# Reading the interface of a minibinder for a Roseovarius PAS domain protein

The starting design was a 64-residue minibinder, modelled with two helices lying against a PAS domain-containing protein from Roseovarius.

Target sequence: MADLRPAGDKAHTARVEADLQKFVSYWSGMRRGGDVPLRTEIDPRGIESLLSNAFIAEKVAPGIARLRIAGTHLSDVMGMEVRGMPLSALIAPEDRGQLADALVDLFERPATLRLDLTAPGGIRRAAMAATLVVLPLRSDLGDISRALGCFVTSGPIGSTPRRFKVVACKVTPLDLTDATATGFREEQARLAPPAPKARHERPAPLSHPSERPYLRLVHSD

Starting binder sequence: SSAYRRRRYRSGPEGERERKEDLLQLATLFYEDLYLSDGGAEDPAAVRSVQRDLAEIRRRLLSN

Here is the predicted structure of the unmutated complex.
Amino acid sequence: MADLRPAGDKAHTARVEADLQKFVSYWSGMRRGGDVPLRTEIDPRGIESLLSNAFIAEKVAPGIARLRIAGTHLSDVMGMEVRGMPLSALIAPEDRGQLADALVDLFERPATLRLDLTAPGGIRRAAMAATLVVLPLRSDLGDISRALGCFVTSGPIGSTPRRFKVVACKVTPLDLTDATATGFREEQARLAPPAPKARHERPAPLSHPSERPYLRLVHSD
Amino acid sequence: SSAYRRRRYRSGPEGERERKEDLLQLATLFYEDLYLSDGGAEDPAAVRSVQRDLAEIRRRLLSN
């Protein structure tokens, strides 16, 4: 549940940290054999408490990730639909290089990211604090080119967009020694279905859910 | 930006239901990305997987 109480409230901060720990623990629990989790292992039921703050991102170039899915809180903070935008849109332009460097580490080492952020206040809006967590995922093709993330803020949004400066950036490399040393990867590959077809062969461009007939079949009277 | 409206929920039980329905919409996007992003919208098995998982999360969210 999003809480609009002022930033710095110790009880609010503790709840946010507890929710973030559950979010990261879910992702960590999907590390089969200590490997980077598969995107296909990530289910919204496991991140329900932060689903409005969650996103799935896709690597599109070194240091550049695009939002494939974004919870409504990200769009609220920006004052626009953010799906399809680069993750860097949330970040103040002067700090985007720092995010880009961290995203290289996320996908290449690989690593997890935690950024502590602030959006400065003004006459028509209060300062905001934020935490951005980004966790690597393997795509259907097996490469580390997806990410599960969470973006939590404190303080009222005010006038939008809100763009955040980086206060601290923690890059934590993953230890994959056990995953590469075991036979679990070979057994998983043998039992896994064949890699799906390339994603660029998707059907005609998707539109809003109201234009998808299969969603209407889910809505029973 | 002026076209975008932040969600404003009513207080009380109606607001709680509105929040839960918005969460269901977000879950729909996650399941679509999971099952349908590689051309699966024309695959009946992928569509059934979306429907199955949505039905389950709908029961959980809207029954409570």
């Amino acid at each position: 549940m999003a809480d609009l109480r002022p930033a710095g409230d110790k009880a609010h901060t503790a709840r946010v940290e507890a929710d973030l720990q559950k979010f990261v623990s879910y992702w960590s629990g999907m590390r089969r054999g200590g490997d980077v989790p598969l995107r296909t292992e990530i289910d919204p039921r496991g991140i329900e408490s932060l689903l409005s703050n969650a996103f799935i991102a896709e690597k599109v170039a070194p240091g550049i990730a695009r939002l494939r899915i974004a919870g409504t809180h990200l769009s609220d903070v920006m004052g626009m639909e953010v799906r399809g935008m680069p993750l860097s849109a949330l970040i103040a332009p002067e700090d985007r290089g720092q995010l880009a460097d961290a995203l290289v580490d996320l996908f290449e080492r690989p690593a997890t990211l935690r950024l502590d952020l602030t959006a400065p206040g003004g006459i028509r809006r209060a300062a905001m604090a934020a935490t951005l967590v980004v966790l690597p995922l393997r795509s259907d093709l097996g490469d580390i080119s997806r990410a599960l993330g969470c973006f939590v803020t404190s303080g009222p949004i005010g006038s939008t967009p809100r763009r955040f400066k980086v206060v601290a950036c923690k890059v934590t490399p993953l230890d994959l020694t056990d995953a590469t040393a075991t036979g679990f990867r070979e057994e998983q590959a043998r039992l896994a279905p064949p890699a799906p077809k390339a994603r660029h062969e998707r059907p005609a461009p998707l539109s809003h859910p109201s234009e998808r007939p299969y969603l209407r079949l889910v809505h029973s009277d | 930006s002026s076209a975008y409206r932040r969600r404003r929920y009513r207080s009380g039980p109606e607001g709680e239901r509105e929040r839960k329905e918005d969460l269901l919409q977000l879950a729909t996007l996650f399941y679509e990305d999971l099952y349908l992003s590689d051309g699966g919208a024309e695959d009946p098995a992928a569509v059934r997987s979306v429907q199955r998982d949505l039905a389950e999360i709908r029961r959980r969210l809207l029954s409570n």

The binder's first helix supplied much of the contact, setting Leu23, Leu26, Ala27 and Phe30 against a surface that included the target's Pro44, Leu51, Ile56 and Ile69. The second helix reached the target's Arg45, Glu48 and Val218, while the binder's Tyr4 and Arg6 lay by the target's Asp76.

All the structures and outcomes we will discuss were predicted by computation, and none was tested experimentally. Each candidate carried one mutation in the binder and was compared with the running best.

## Asparagine in place of Glu56

Judged against the starting design, the candidate with asparagine in place of Glu56 had a looser predicted hold. The glutamate, in the second helix, had only grazed the target's Arg45. Losing its negative charge may have mattered, but the new complex could not be modelled reliably, so the cause stayed uncertain.

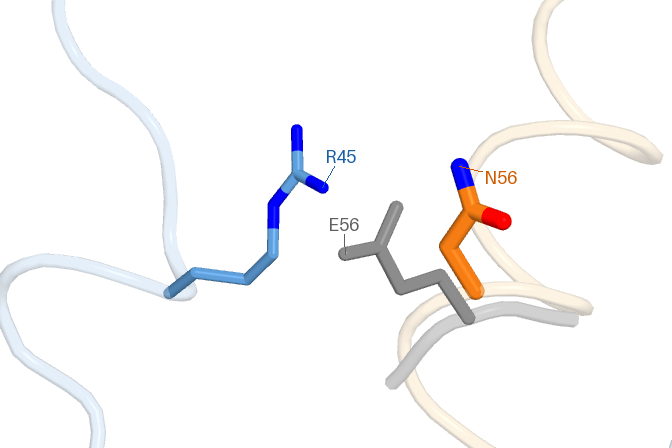
Asparagine in place of Glu56, near the target's Arg45, with the old side chain gray, the new one orange and target residues blue. Only one of the repeated predictions is pictured each time, with dashes for its possible hydrogen bonds; the description keeps to bonds found in a majority of the models.

## Proline in place of Asp53

Next came proline in place of Asp53, and the modelled hold was neither tighter nor looser. This second-helix aspartate had sat near a like charge, the target's Asp43, whereas proline rested against the target's Arg45. Any relief of repulsion may have been offset by proline's poor fit in helices, or by the lost salt bridge from the binder's Glu32 to the target's Arg212.

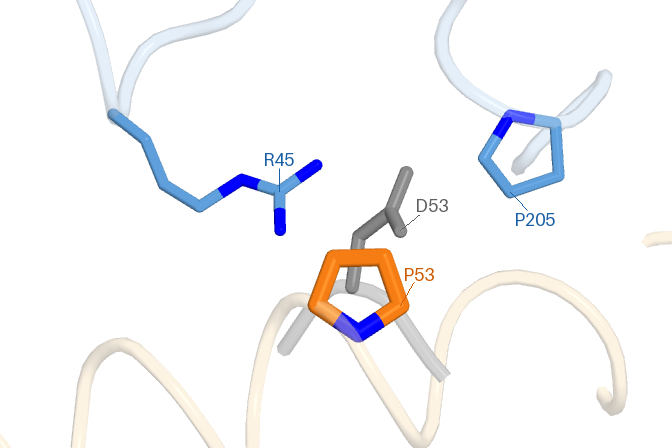
Proline in place of Asp53, with the target's Arg45 and Pro205.

## Glutamate in place of Ala27

With glutamate in place of Ala27, predicted binding fell sharply. The alanine, in the first helix, had touched the target's Pro44. No dependable structure emerged for the candidate, but a charge is plausibly costly against that nonpolar ring.

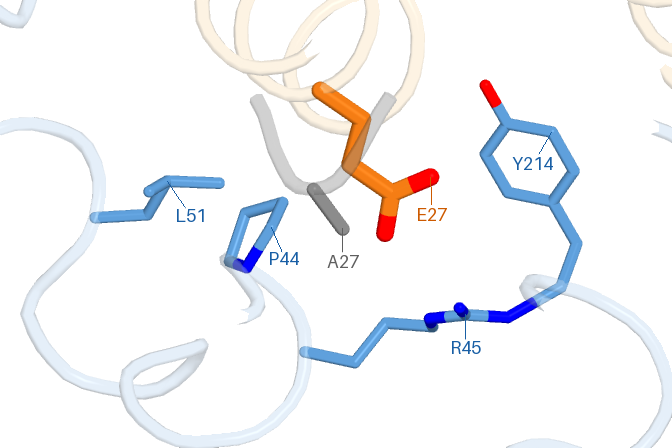
Glutamate in place of Ala27, with the target's Pro44, Arg45, Leu51 and Tyr214.

## Alanine in place of Asp33

The computed verdict on alanine in place of Asp33 was much improved binding. That may surprise you, because this first-helix aspartate had formed salt bridges with the target's Arg39 and Arg68. Alanine gave them up, kept the contact with the target's Ile69 and made a backbone hydrogen bond to Arg39.

The binder also resettled, bringing its Leu29 against Ile69 and its Phe30 against the target's Ala54 and Phe55. Perhaps the short aspartate had held the helix in a less favorable position. This candidate became the running best.

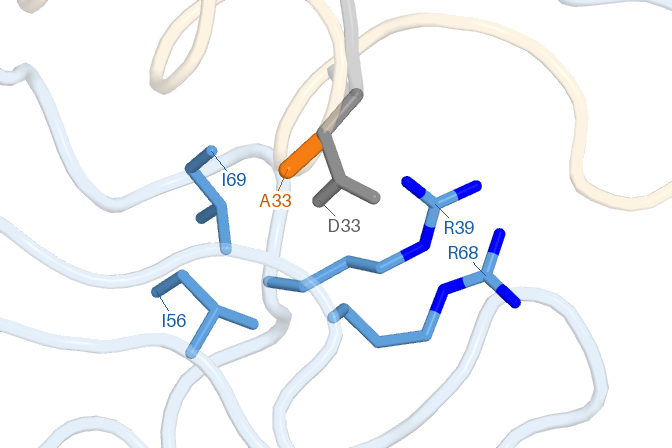
Alanine in place of Asp33, with the target's Arg39, Ile56, Arg68 and Ile69.

## Methionine in place of Phe30

Following the mutation to methionine in place of Phe30, the binder was expected to bind far less tightly. The ring had projected from the first helix into a pocket lined by the target's Pro44, Leu51, Ala54, Phe55, Ile56 and Ile69. Methionine is also hydrophobic, but slimmer and more flexible. It probably filled that space poorly, though its placement was too uncertain to tell.

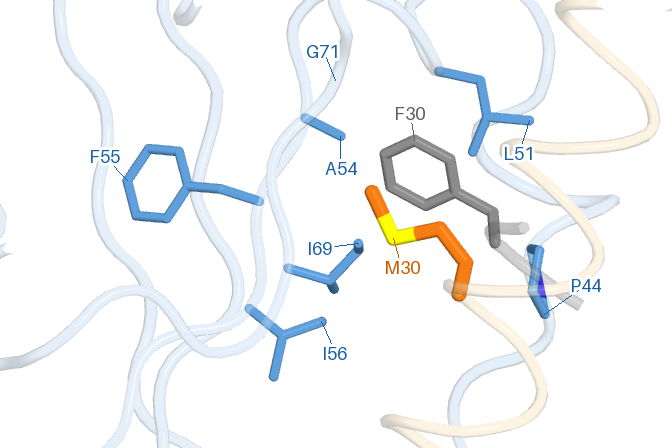
Methionine in place of Phe30, with target residues including Pro44, Leu51, Phe55, Ile56 and Ile69.

## Phenylalanine in place of Ala27

Against the running best, phenylalanine in place of Ala27 gave a firmer predicted hold. By now the alanine only brushed the target's Leu51, while the ring reached Pro44, Arg45, Glu48 and Leu51. Covering those residues' nonpolar carbons likely helped, and would be consistent with glutamate's poor showing here. Although the binder's Tyr4 lost its contacts with the target's Ser75 and Asp76, this became the running best, carrying Phe27 and Ala33.

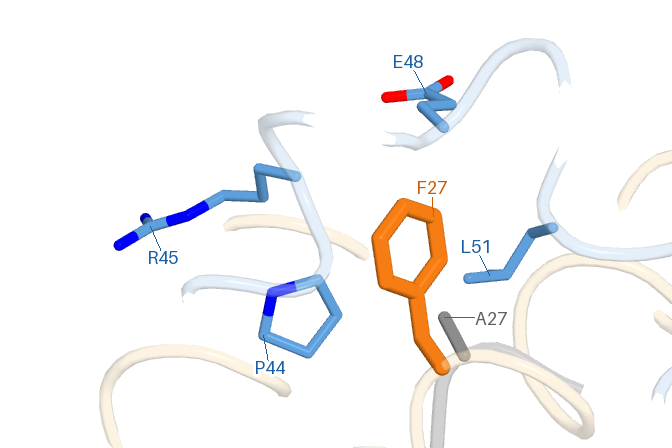
Phenylalanine in place of Ala27, with the target's Pro44, Arg45, Glu48 and Leu51.

## Asparagine in place of Asp43

The mutation was asparagine in place of the binder's Asp43, and it left the computed hold about the same. Neither side chain at this loop position made a lasting contact with the target, so the charge apparently mattered little.

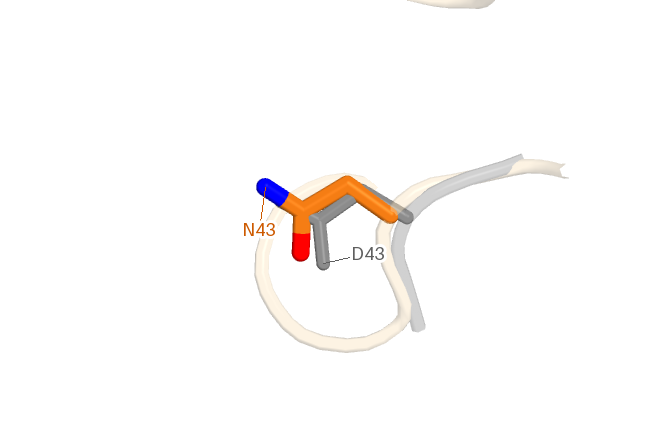
Asparagine in place of the binder's Asp43, with the old binder overlaid on the new pose and no target residue near enough to draw.

## Isoleucine in place of Glu42

With isoleucine in place of Glu42, predicted binding stayed level. The loop glutamate had leaned on the target's Tyr214, and isoleucine found no consistent partner. The binder's Val47 also left Tyr214, while its Tyr4 regained the target's Ser75 and Asp76, so gains and losses may have cancelled.

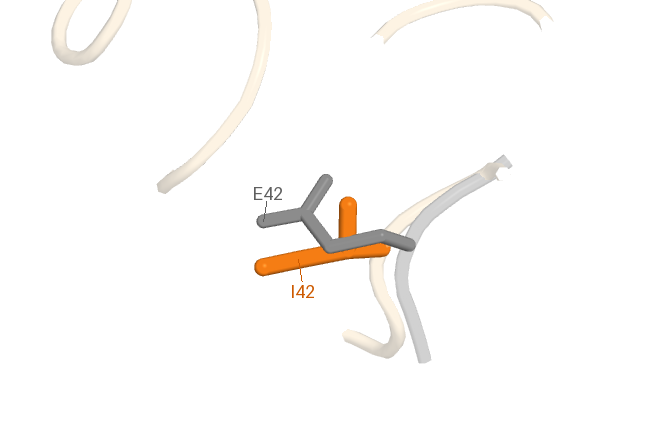
Isoleucine in place of Glu42, with the old binder overlaid on the new pose and no target residue within drawing range.

## Phenylalanine in place of Leu34

For phenylalanine in place of Leu34, the modelled verdict was worsened binding. In the running best, this first-helix leucine nestled among the target's Arg39, Ile42, Pro44 and Ile56, with a backbone hydrogen bond to Arg39. Phenylalanine kept that bond, but of the packing partners it retained only Ile56. A flat ring seemed to suit this recess less well than a branched chain.

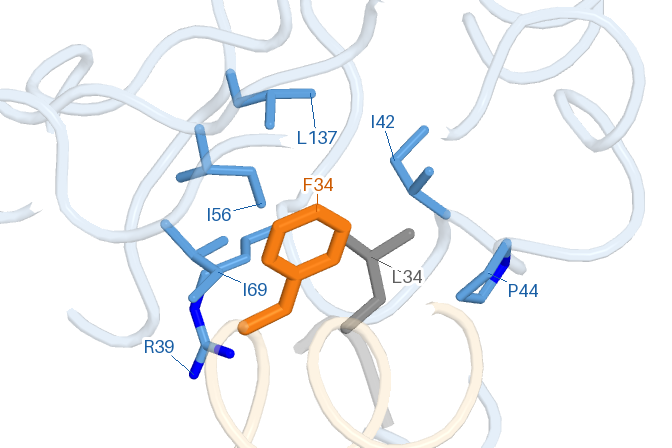
Phenylalanine in place of Leu34, with target residues including Arg39, Ile42, Pro44 and Ile56.

## Histidine in place of Leu34

Given histidine in place of Leu34, the binder was predicted to bind far less tightly. Histidine preserved the backbone bond and touched the target's Pro44 and Ile56, but no longer lay against Arg39 or Ile42. It kept more packing partners than phenylalanine yet fared worse, suggesting that polarity added a penalty to the mismatch in shape.

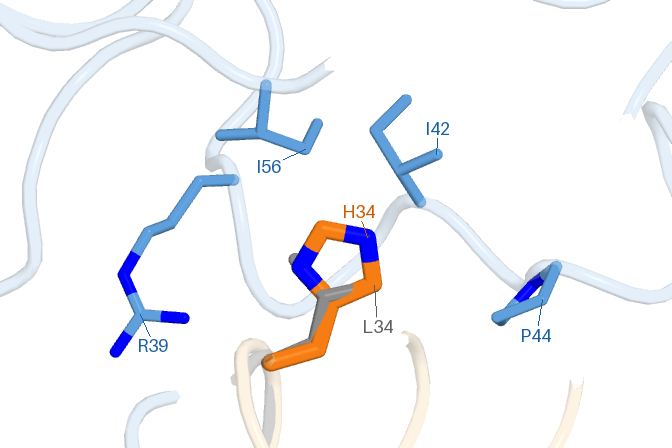
Histidine in place of Leu34, with the target's Arg39, Ile42, Pro44 and Ile56 and the old binder overlaid on the new pose.

## Glutamine in place of Leu34

Compared with the running best, glutamine in place of Leu34 gave a much looser predicted hold. It touched only the target's Arg39, losing the backbone bond and the contacts with Ile42, Pro44 and Ile56. Glutamine is close to leucine in size, so its polar amide was the likely liability. Leu34 stayed.

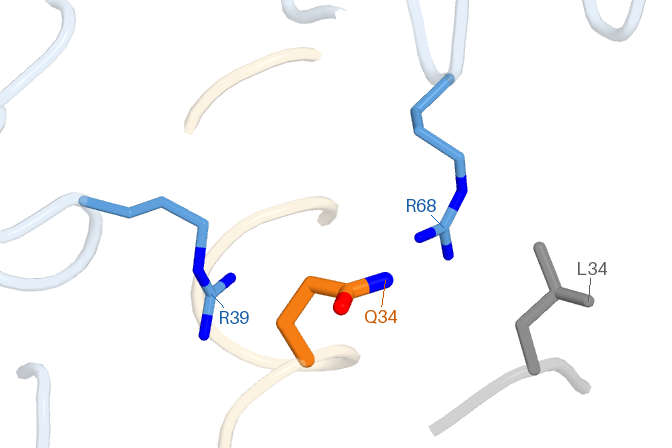
Glutamine in place of Leu34, with the target's Arg39 and Arg68 and the old binder overlaid on the new pose.

## Valine in place of Tyr35

Then came valine in place of Tyr35, with no clear effect on the computed hold. The tyrosine, in the first helix, had rested on the target's Thr40 and Ile42 and hydrogen-bonded to the Ile42 backbone. Valine hardly reached them. Either those contacts contributed little, or the return of the binder's Tyr4 to the target's Asp76 compensated.

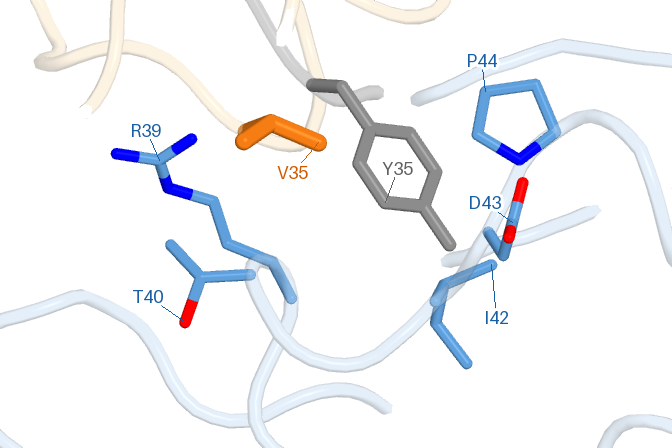
Valine in place of Tyr35, with target residues including Arg39, Thr40 and Ile42.

## Glutamate in place of Ala33

With glutamate in place of Ala33, predicted binding rose. Glutamate kept alanine's backbone bond to the target's Arg39 and its contacts with Ile56 and Ile69, and added packing and a salt bridge with Arg68. The binder's Asp38 gave up its own bridge to that arginine, and its Tyr4 regained the target's Ser75 and Asp76.

Why would an acid help where removing one had helped earlier? Glutamate is a carbon longer than aspartate, which may have let it reach Arg68 while keeping the helix well seated. The two were never compared in the same background, however. This became the running best, with Phe27 and Glu33.

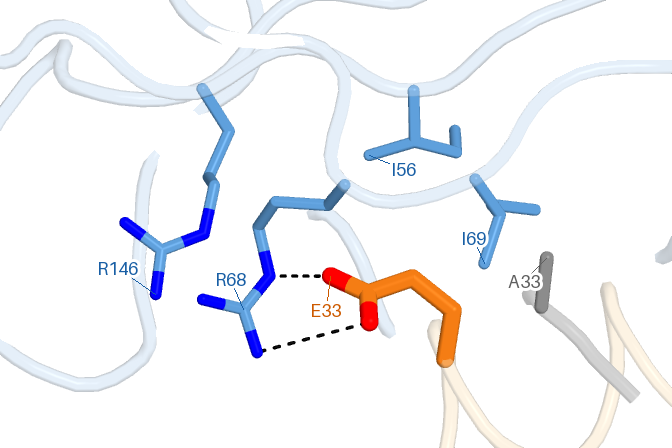
Glutamate in place of Ala33, with the target's Ile56, Arg68, Ile69 and Arg146.

## Tyrosine in place of Gly40

The verdict on tyrosine in place of Gly40 was steady predicted binding. The loop glycine had no persistent contact, and tyrosine merely skimmed the target's Arg39, Asp140 and Ala195. The added bulk apparently buried too little surface to count.

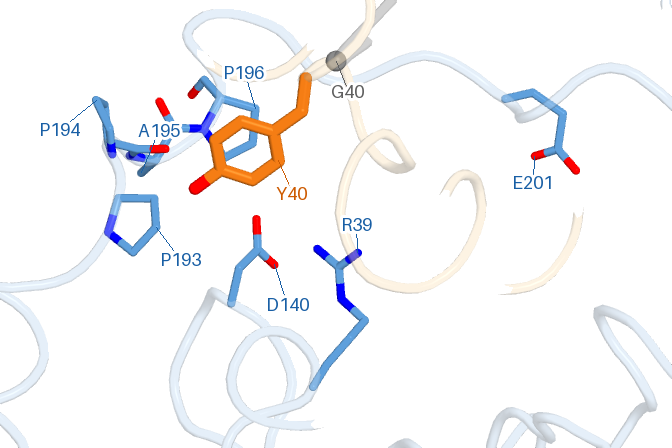
Tyrosine in place of Gly40, with target residues including Arg39, Asp140 and Ala195.

## Alanine in place of Asp53

Carrying alanine in place of Asp53, the binder was expected to bind about as tightly as the running best. By this stage the aspartate formed a salt bridge with the target's Arg45, which alanine scarcely touched. The bridge looked dispensable, although new contacts, including the binder's Asp38 with the target's Arg68, may have masked its loss.

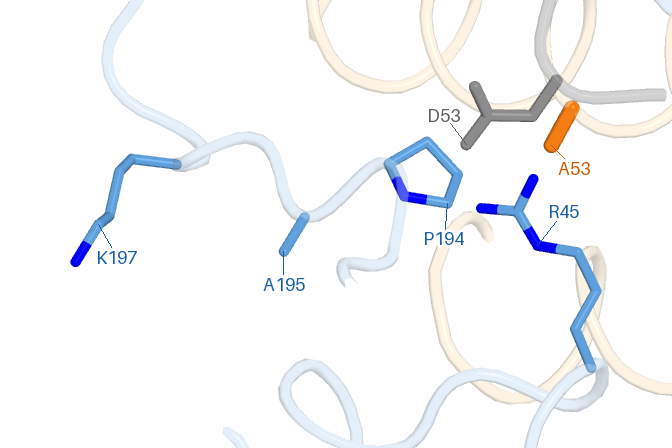
Alanine in place of Asp53, with the target's Arg45, Pro194, Ala195 and Lys197.

## Glutamate in place of Val50

Set beside the running best, glutamate in place of Val50 had a looser modelled hold. The second-helix valine had lightly touched the target's Leu215, and glutamate made no stable contact. That local difference explained little. The binder also moved, and its Glu33 and Leu34 lost their backbone bonds to the target's Arg39, so the cost may have been indirect.

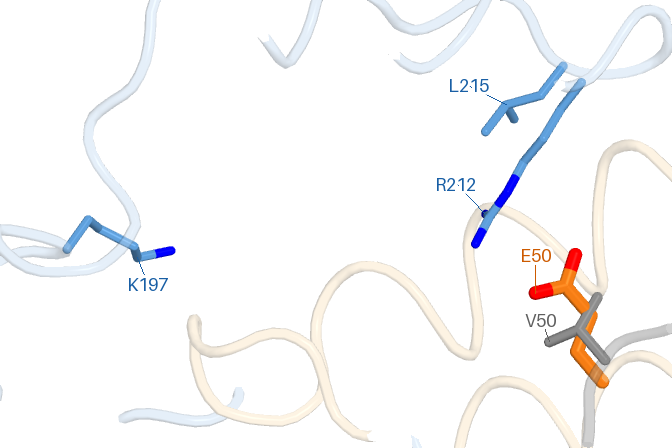
Glutamate in place of Val50, with the target's Lys197, Arg212 and Leu215.

## Histidine in place of Phe30

The mutation to histidine in place of Phe30 made the predicted hold far looser. Phenylalanine had filled the pocket around the target's Leu51, Ile56 and Ile69, and histidine yielded no trustworthy arrangement. A smaller, polar ring would presumably be a poor match for those hydrophobic walls.

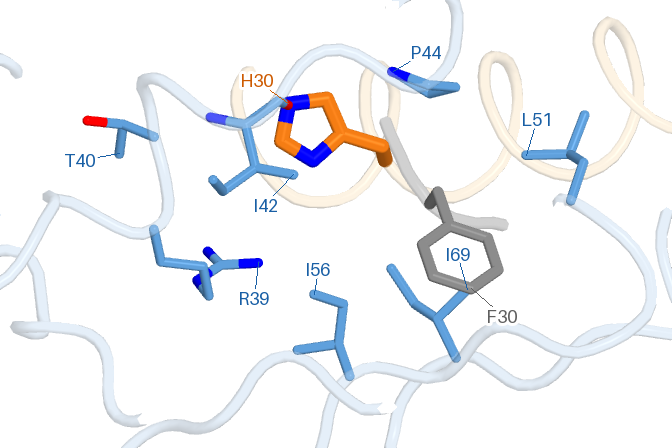
Histidine in place of Phe30, with target residues including Pro44, Leu51, Ile56 and Ile69.

## Tryptophan in place of Phe30

With tryptophan in place of Phe30, computed binding fell. The larger ring kept all of phenylalanine's partners and added the target's Ile47 and Leu148. But the binder's Glu33 and Leu34 both lost the target's Ile56, and Leu34 also lost Pro44. The extra bulk may have levered those neighbors away, so Phe30 stayed.

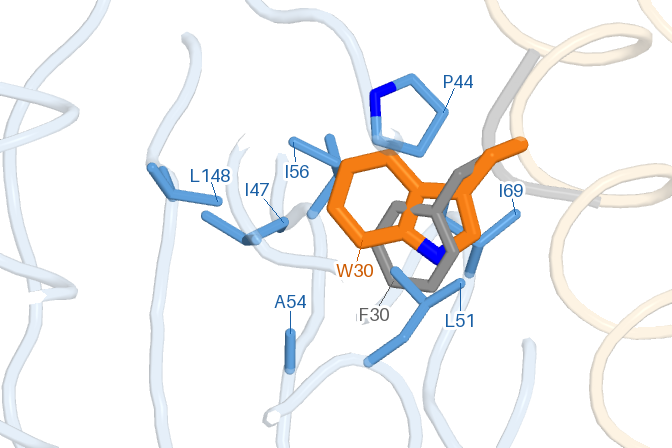
Tryptophan in place of Phe30, with target residues including Ile47, Leu51, Ile56, Ile69 and Leu148.

## What the predictions favored

The best design overall had phenylalanine in place of Ala27 and glutamate in place of Asp33, the latter reached by way of alanine. Its interface was modelled with confidence, and its predicted binding was far better than the starting design's.

Final binder sequence: SSAYRRRRYRSGPEGERERKEDLLQLFTLFYEELYLSDGGAEDPAAVRSVQRDLAEIRRRLLSN

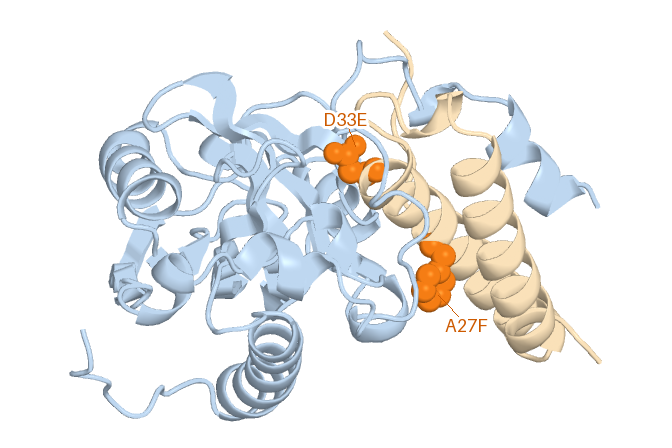
The whole final complex, with the target pale blue, the binder pale orange and the side chains that differ from the start as orange spheres.

So what did this target want? The predictions favored a hydrophobic face on the binder's first helix, with each side chain shaped to its site: phenylalanine at 30 in the main pocket, leucine at 34 beside the target's Ile42 and Ile56, and phenylalanine at 27 across the target's Pro44 and Leu51. At 33, they favored glutamate, which combined nonpolar contact with a salt bridge to the target's Arg68.

They disfavored polar side chains at binder positions 30 and 34, glutamate at 27 or 50, aspartate at 33 and asparagine at 56. Positions 35, 40, 42, 43 and 53 tolerated the mutations tried, without gain. Where the fit was already close, as at 30 and 34, even another hydrophobic side chain weakened predicted binding, so the models favored matching the shape of the site over simply adding bulk.